# Reworking a nanobody against a HicB-like antitoxin

The starting design is a 114-residue nanobody that sets its CDR loops against the strands and neighboring loops of a bacterial protein with a HicB-like antitoxin domain. The structures and binding outcomes described here all come from computation, not from measurement.

Target: MKTVDAVADEIRFTTEWGGLIRYVFIPDPFVSEDVGHRVTRDEAISYVRENLERYRSEARAQHGDDSREKIVILARPSGEGGRSRLED

Starting nanobody: QVQLVESGGGLVQAEGSLRLSCLVSGDISSLYILGWYRQAPGKQREFVARIYSNGYIYYADSVRGRFTISKDNSKKTLYLQMGSLQPEDTAVYYCRLGDFDDYWGQGTQVTVSS

Folding the sequences together gives this model.
Amino acid sequence: MKTVDAVADEIRFTTEWGGLIRYVFIPDPFVSEDVGHRVTRDEAISYVRENLERYRSEARAQHGDDSREKIVILARPSGEGGRSRLED
Amino acid sequence: QVQLVESGGGLVQAEGSLRLSCLVSGDISSLYILGWYRQAPGKQREFVARIYSNGYIYYADSVRGRFTISKDNSKKTLYLQMGSLQPEDTAVYYCRLGDFDDYWGQGTQVTVSS
């Protein structure tokens, strides 16, 4: 079932590529970033639902068809947080 | 079954420091989404800090610069180093793990006195 929902404070959807059903998580700021302003949880769900193929394609491109990971976290430079979060 | 057990809470003076730990145990394949949340008396549970398996880290604005989240994948342990603590940080702190399911610990009390 391909649904878009919120888990805690992340937006999640289920999709398929490379022969696997995958759970894609969209970190907090990315939907507001795409919309251009802050959004409510319900607005974020609706936006992702309306733009699902775009998010799916972005995640697929980052992760690849051969990956066996069923949980996928969308990555963007804006997702790298504040100063103290970069401890590597 | 998956269990999350917080530890390290207690009473501390303002401007003090504490380090919270969360041990993740049970049948889990990976530590995809780990986070700390807190709930003060009479308030809703609020986000504090989160670390994703891809390395991204987020902090709530109220703790940015004072708290540091980290993890040790080999020990399946999540940490929260809390510095410059203020009375407003008083709360029960909860550990969270996001996988296929969403798991929460029982919480550990942090009390910051003036």

Residues are numbered sequentially along each chain, not by an antibody scheme. The nanobody's R50 and R96 form salt bridges with the target's E10, and R50 also pairs with D28. CDR2 tyrosines lie along target P27, P29 and the stretch from A75 to E80, while F100 in CDR3 rests on target Y23, K70 and I71. Every replacement is in the nanobody, and each variant is built from and compared with the best design so far, the incumbent.

1. I33S and F100Y versus the incumbent: the predicted advantage goes to the incumbent. I33, in CDR1, packs against target E10 and F25, and F100 covers Y23 and I71. The variant has no reliable pose, so its contacts are unknown. Both replacements bring a hydroxyl to largely nonpolar contacts, which may be the cost.

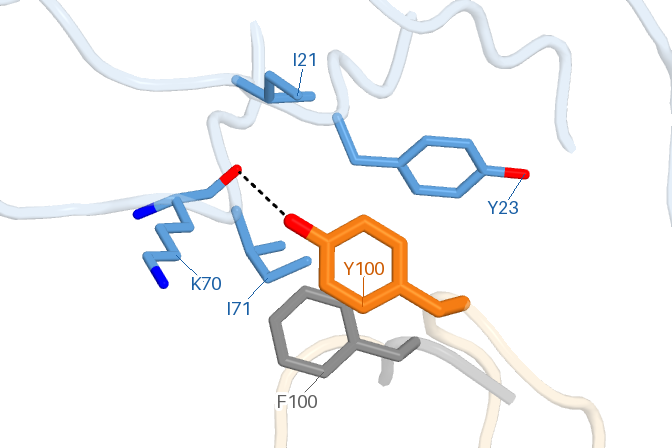
F100Y beside target Y23, K70 and I71, with the old side chain gray, the new one orange and target residues blue. Dashes in these pictures mark polar contacts in a single prediction; some don't hold up in repeat predictions, and the text doesn't count them.

2. When Y56G and I57T are applied in CDR2, binding is expected to weaken. Y56 lies against target A75, G79 and E80 and hydrogen-bonds to the R76 backbone, while I57 meets R85. No dependable pose emerges. Glycine removes the whole tyrosine side chain, a likelier culprit than the milder change at 57.

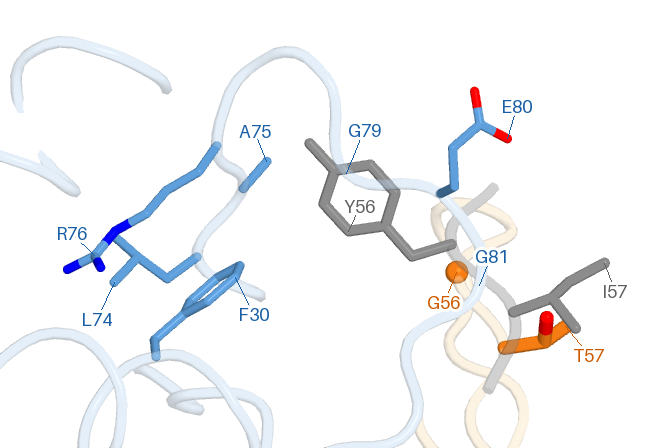
Y56G and I57T near target A75, R76, G79 and E80.

3. The pairing of I57T and F100W is modelled as far looser than the incumbent. Threonine shrinks the side chain touching target R85, and tryptophan enlarges the ring on Y23, K70 and I71. The bigger ring may fit poorly, but the variant's placement is too uncertain to show a clash.

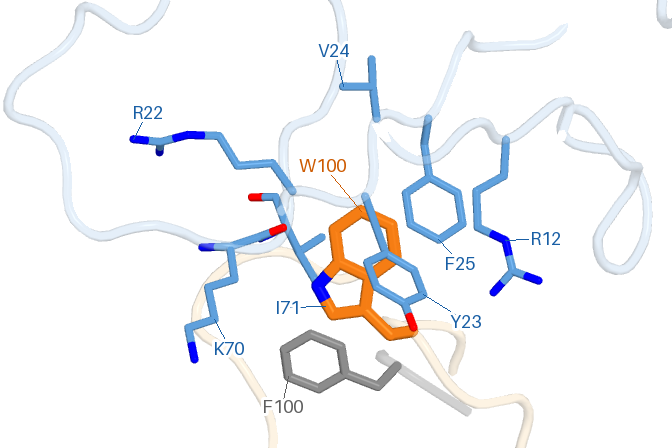
F100W, laid onto the earlier design's pose, with target Y23, F25, K70 and I71.

4. After Y32M, Y58H and D99F, the nanobody is predicted to bind more loosely. Methionine cannot repeat the hydrogen bond from CDR1's Y32 to target E69, and histidine offers P27 and P29 a smaller, more polar ring than Y58 does. Phenylalanine might seem a better neighbor for target I71 than CDR3's D99, but no convincing pose results.

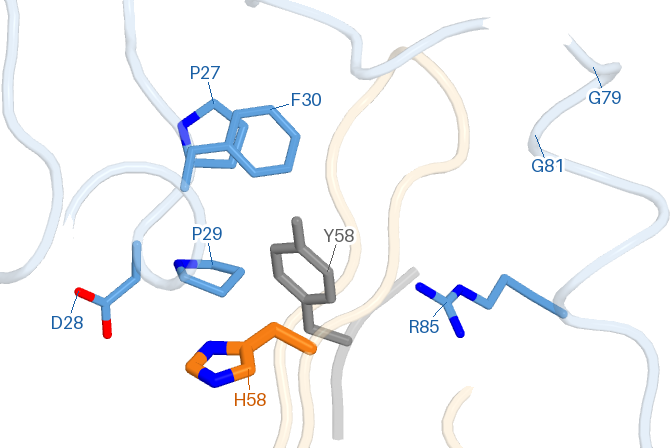
Y58H near target P27, D28 and P29.

5. Against the incumbent, I33T with Y58K is expected to lose by a wide margin. Threonine puts a smaller, polar group by target F25, and lysine swaps the ring on P27 and P29 for a flexible, charged chain. The binding position is unresolved. Prolines pack well against aromatic faces, so the ring may be missed.

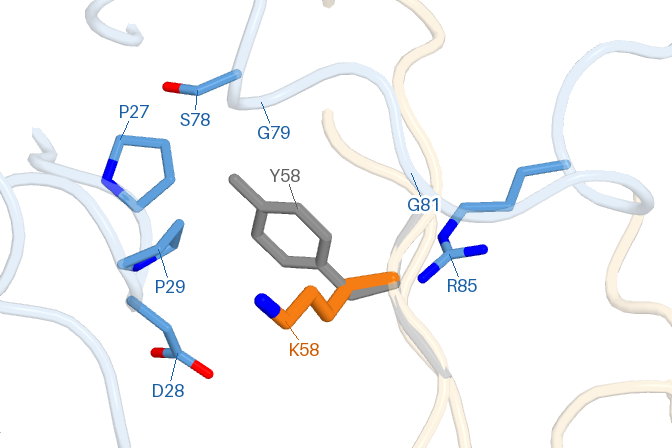
Y58K, laid onto the earlier design's pose, with target P27, D28 and P29.

6. Y58N and R96E versus the incumbent: a large predicted advantage to the incumbent. R96, in CDR3, packs on target A8 and pairs with E10, so glutamate would turn attraction into repulsion. Asparagine also gives up the ring against the prolines. With no trustworthy pose, either change could be responsible.

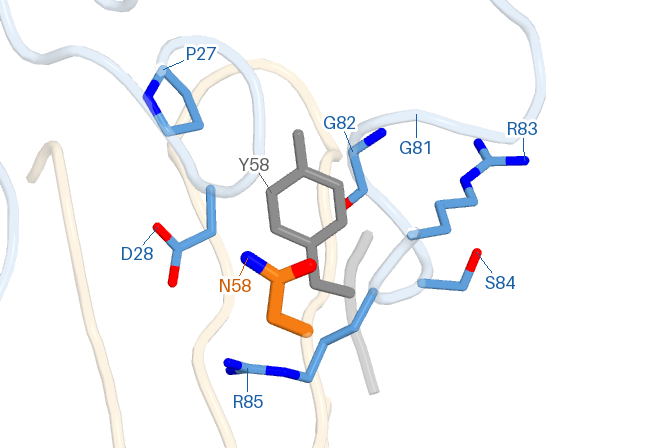
Y58N near target P27, D28, G82 and R83.

7. With Y58L, Y59A and D102F applied, computed binding weakens sharply. Leucine stays nonpolar beside target P27 and P29 but has no flat face. Alanine trims the CDR2 side chain touching S84, and phenylalanine adds bulk where CDR3's D102 meets V7. The variant finds no clear seat, leaving the cause open.

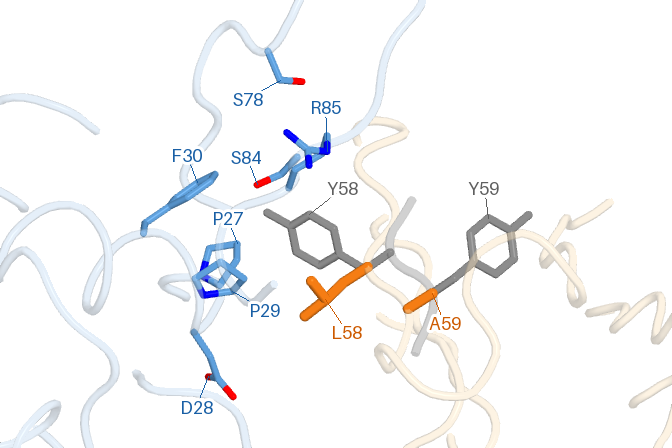
Y58L and Y59A with target P27, P29, S84 and R85.

8. A variant carrying I33V and Y52I is predicted to be much looser than the incumbent. Y52, in CDR2, hydrogen-bonds to target E10 and packs against E10, P27 and I73. Isoleucine has neither its reach nor its hydroxyl, and valine shortens the neighboring contact with E10 and F25. Together they may leave a gap, though no firm pose confirms it.

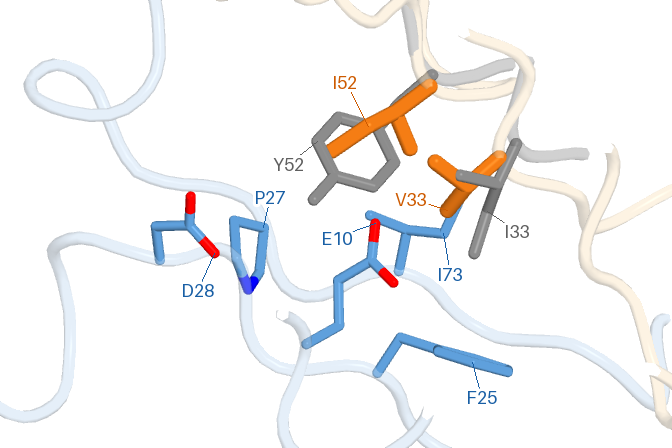
I33V and Y52I, laid onto the earlier design's pose, with target E10, F25, P27 and I73.

9. After N54I and Y59Q, the nanobody is predicted to bind more tightly. N54, in CDR2, touches target I73, and isoleucine keeps that contact while extending to A75. Q59 only grazes G82, R83 and S84, where tyrosine packed on S84. A nonpolar side chain on nonpolar neighbors is the plausible gain, although the two changes are not tested apart. This variant becomes the incumbent.

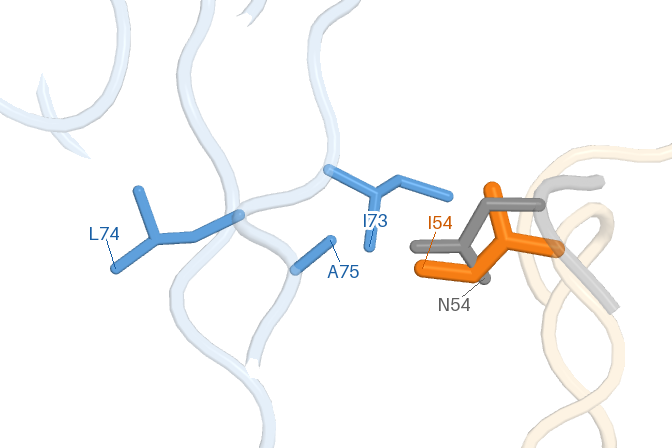
N54I beside target I73, L74 and A75.

10. Against the new incumbent, Y56E with D99N and D102P is expected to lose heavily. Y56 now also reaches target P27 and F30, and glutamate would put a charge on that nonpolar surface, close to E80. D99 only brushes R12, F25 and I71, while proline at 102, by V7 and A8, could distort CDR3. The variant cannot be placed reliably.

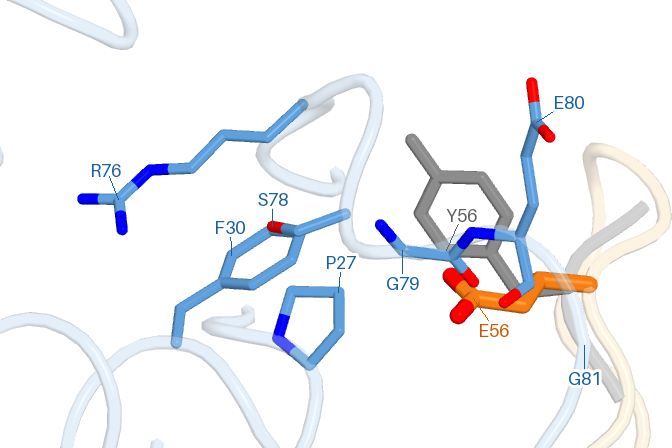
Y56E, laid onto the earlier design's pose, with target P27, F30, G79 and E80.

11. I33N, Y56H and Q59R versus the incumbent: the prediction strongly favors the incumbent. Asparagine brings an amide to target F25, histidine shortens the ring that reaches the R76 backbone, and arginine adds positive charge near R83. Each is a plausible liability, and there is no credible pose to separate them.

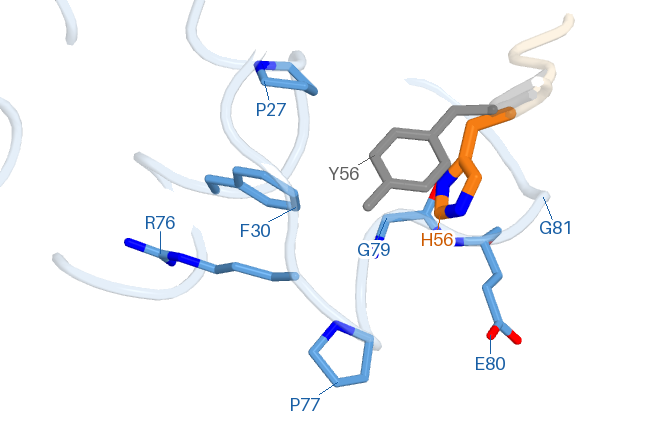
Y56H, laid onto the earlier design's pose, with target P27, F30, R76 and E80.

12. When I57R, R96K and F100I are applied, binding is expected to weaken. I57 only skims target G81 and G82 in the incumbent, whereas R57 packs on L86 and pairs with E87. K96 keeps A8 and makes an E10 salt bridge that R96 currently lacks. I100 holds Y23 and I71 but loses K70 and a backbone hydrogen bond to R12. The nanobody also shifts, taking Y56 away from A75, R76 and G79, which may outweigh the new salt bridges.

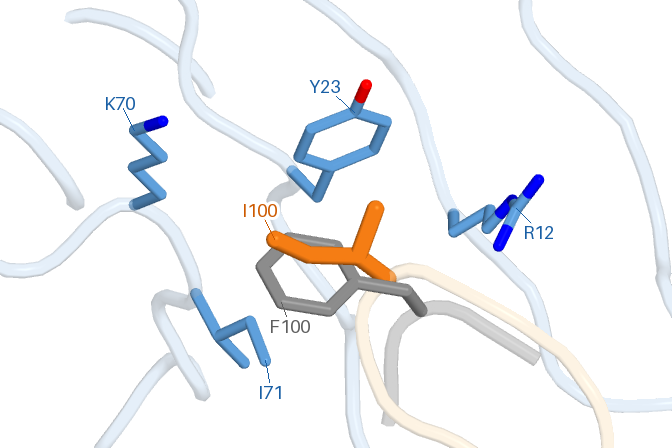
F100I with target R12, Y23, K70 and I71.

13. The combination of Y32K and Y58E is modelled as looser than the incumbent. K32 turns the hydrogen bond with target E69 into a salt bridge and touches I73 as well as I71. E58 keeps P29 but loses P27 and the tyrosine's hydrogen bond to the G79 backbone. It bonds to the D28 backbone instead, placing like charges together. The pose moves and the nanobody's R50 loses its D28 salt bridge, suggesting that an acid is unwelcome here.

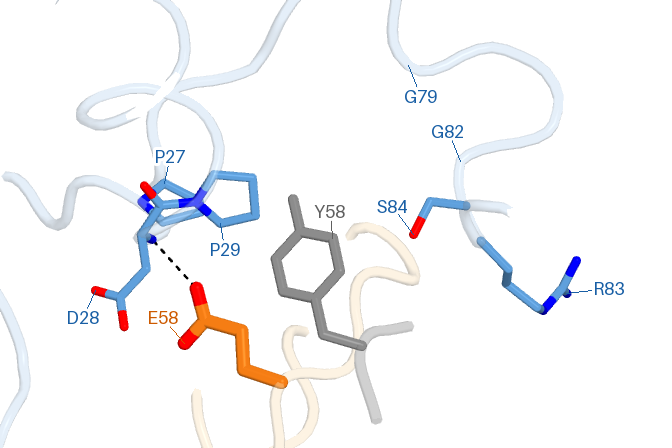
Y58E with target P27, D28, P29 and G79.

14. After Y52F, Y56I and D99N, the nanobody is predicted to bind far more loosely. Phenylalanine keeps the ring that packs on target E10, P27 and I73, and asparagine alters only a glancing contact. That points to Y56I, which gives up both a broad ring and the bond to the R76 backbone, but the pose is too doubtful to confirm it.

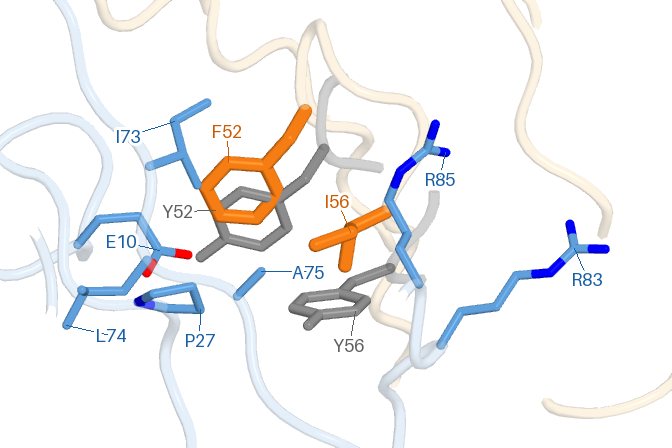
Y56I and Y52F with target E10, P27, I73 and A75.

15. Against the incumbent, I57T with F100D is expected to lose by a long way. I57 has little contact to give up, whereas aspartate at 100 would press a charge against target Y23 and I71. Burying a carboxylate is usually costly, even with K70 nearby. No reliable pose is found.

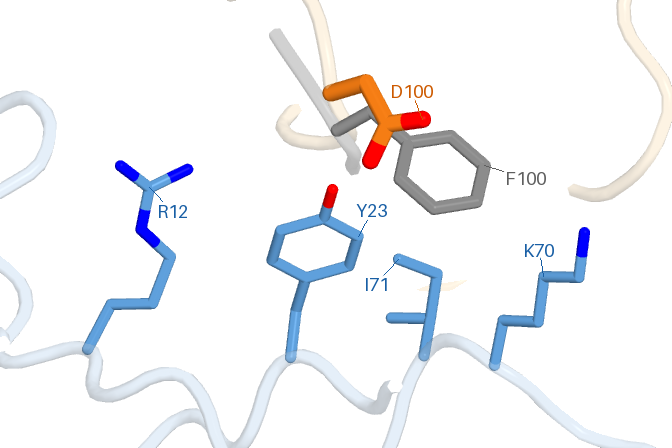
F100D near target R12, Y23, K70 and I71.

16. Y56L, Y58R and F100Y versus the incumbent: a wide predicted lead for the incumbent. The variant removes both tyrosines that flank target P27, along with their hydrogen bonds to the R76 and G79 backbones, and adds a hydroxyl near Y23 and I71. Its position is undetermined, but the loss fits the other replacements at 56 and 58.

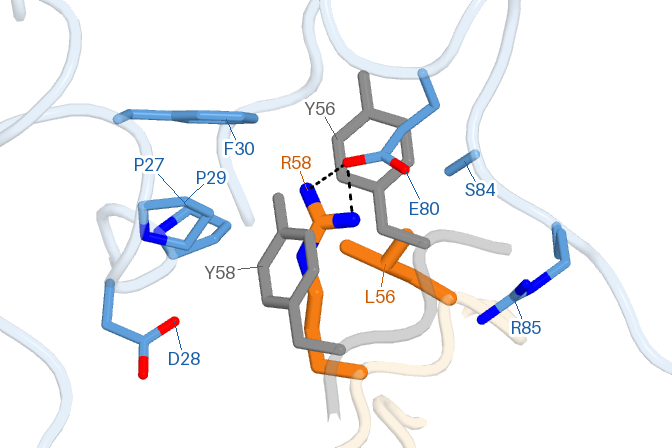
Y56L and Y58R with target P27, P29, F30 and E80.

17. With R96E and F100Y applied, computed binding weakens greatly. R96 rests on target A8, so glutamate would sit close to the acidic D9 and E10, while tyrosine again makes the contact with Y23 and I71 more polar. Repulsion is a reasonable guess, with no convincing pose to check it against.

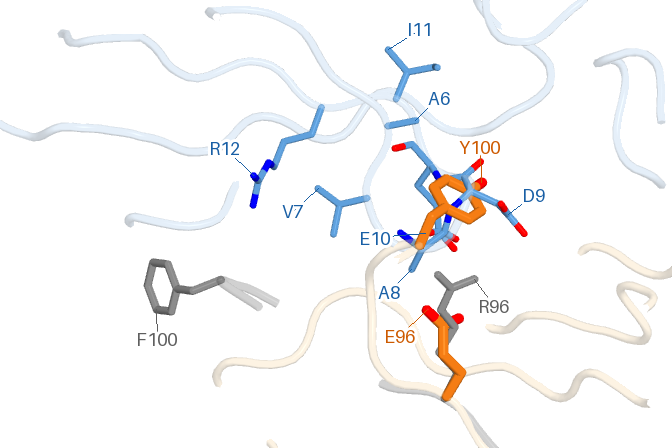
F100Y and R96E, laid onto the earlier design's pose, with target A8, D9, E10 and R12.

18. The set of L31N, R50K and F100L is modelled as far tighter than the incumbent. L31, in CDR1, has no lasting target contact, but N31 hydrogen-bonds to the I71 backbone and packs against I71 and I73. In CDR2, K50 keeps arginine's salt bridges to E10 and D28 and adds D9. L100 retains Y23 and I71 while giving up K70 and the R12 bond. The nanobody's S30 and Y52 gain hydrogen bonds to target E69 and D28, respectively. The new polar contacts may explain the gain, though no replacement can take sole credit. This variant becomes the incumbent.

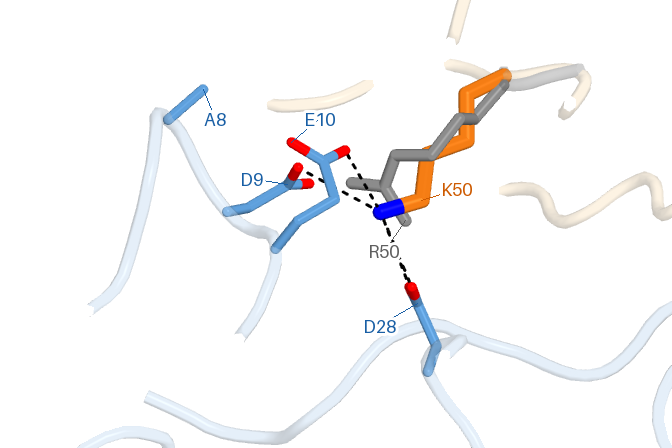
R50K with target A8, D9, E10 and D28.

19. After K50T and D102N, the nanobody is predicted to bind far more loosely. Threonine just grazes target E10, and lysine's salt bridges to D9, E10 and D28 vanish. Y52 loses its bond to D28, and Y56 leaves G79 and E80 while picking up F30. Position 102 only brushes the target before and after, so the lost charge at 50 is the likelier cause.

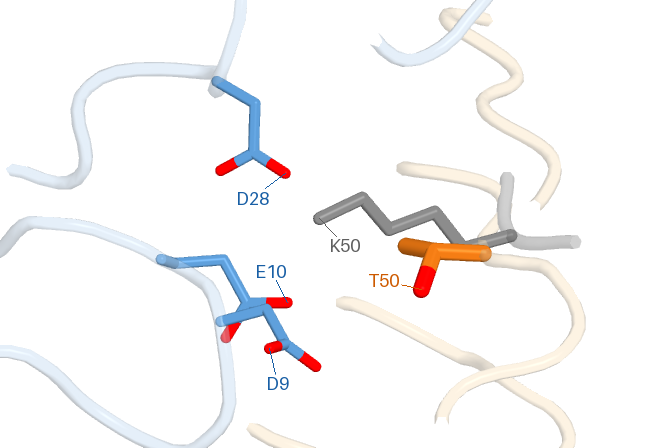
K50T with target D9, E10 and D28.

The best design overall is variant 18, which carries N54I and Y59Q together with L31N, R50K and F100L. It is predicted to bind far better than the start, with moderate confidence in the modelled interface.

Final nanobody: QVQLVESGGGLVQAEGSLRLSCLVSGDISSNYILGWYRQAPGKQREFVAKIYSIGYIYQADSVRGRFTISKDNSKKTLYLQMGSLQPEDTAVYYCRLGDLDDYWGQGTQVTVSS

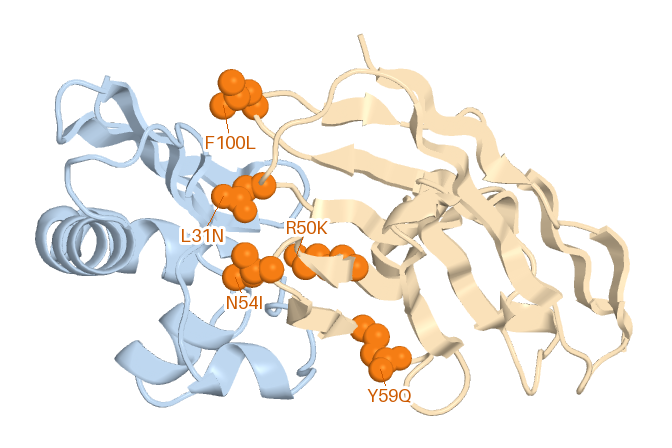
The final complex, with the target pale blue, the nanobody pale orange and side chains that differ from the start as orange spheres.

What does this target want? Every variant changes several residues, so preferences at single positions are inferences. The predictions favor positive charge facing the target's acidic D9, E10 and D28, supplied by lysine at nanobody position 50 and backed by arginine at 96. They favor keeping tyrosines at 52, 56 and 58, where rings pack around target P27 and hydrogen bonds reach D28 and the R76 and G79 backbones.

Along the target's strands, the favored nanobody residues are isoleucine at 33 against F25, isoleucine at 54 against I73, and a medium-sized nonpolar residue such as leucine at 100 against Y23 and I71. Asparagine at 31 suits the exposed I71 backbone. The predictions argue against a short, neutral residue at 50, acids at 56, 58, 96 or 100, smaller or polar residues at 33, and trading the CDR2 tyrosines' contacts for salt bridges elsewhere.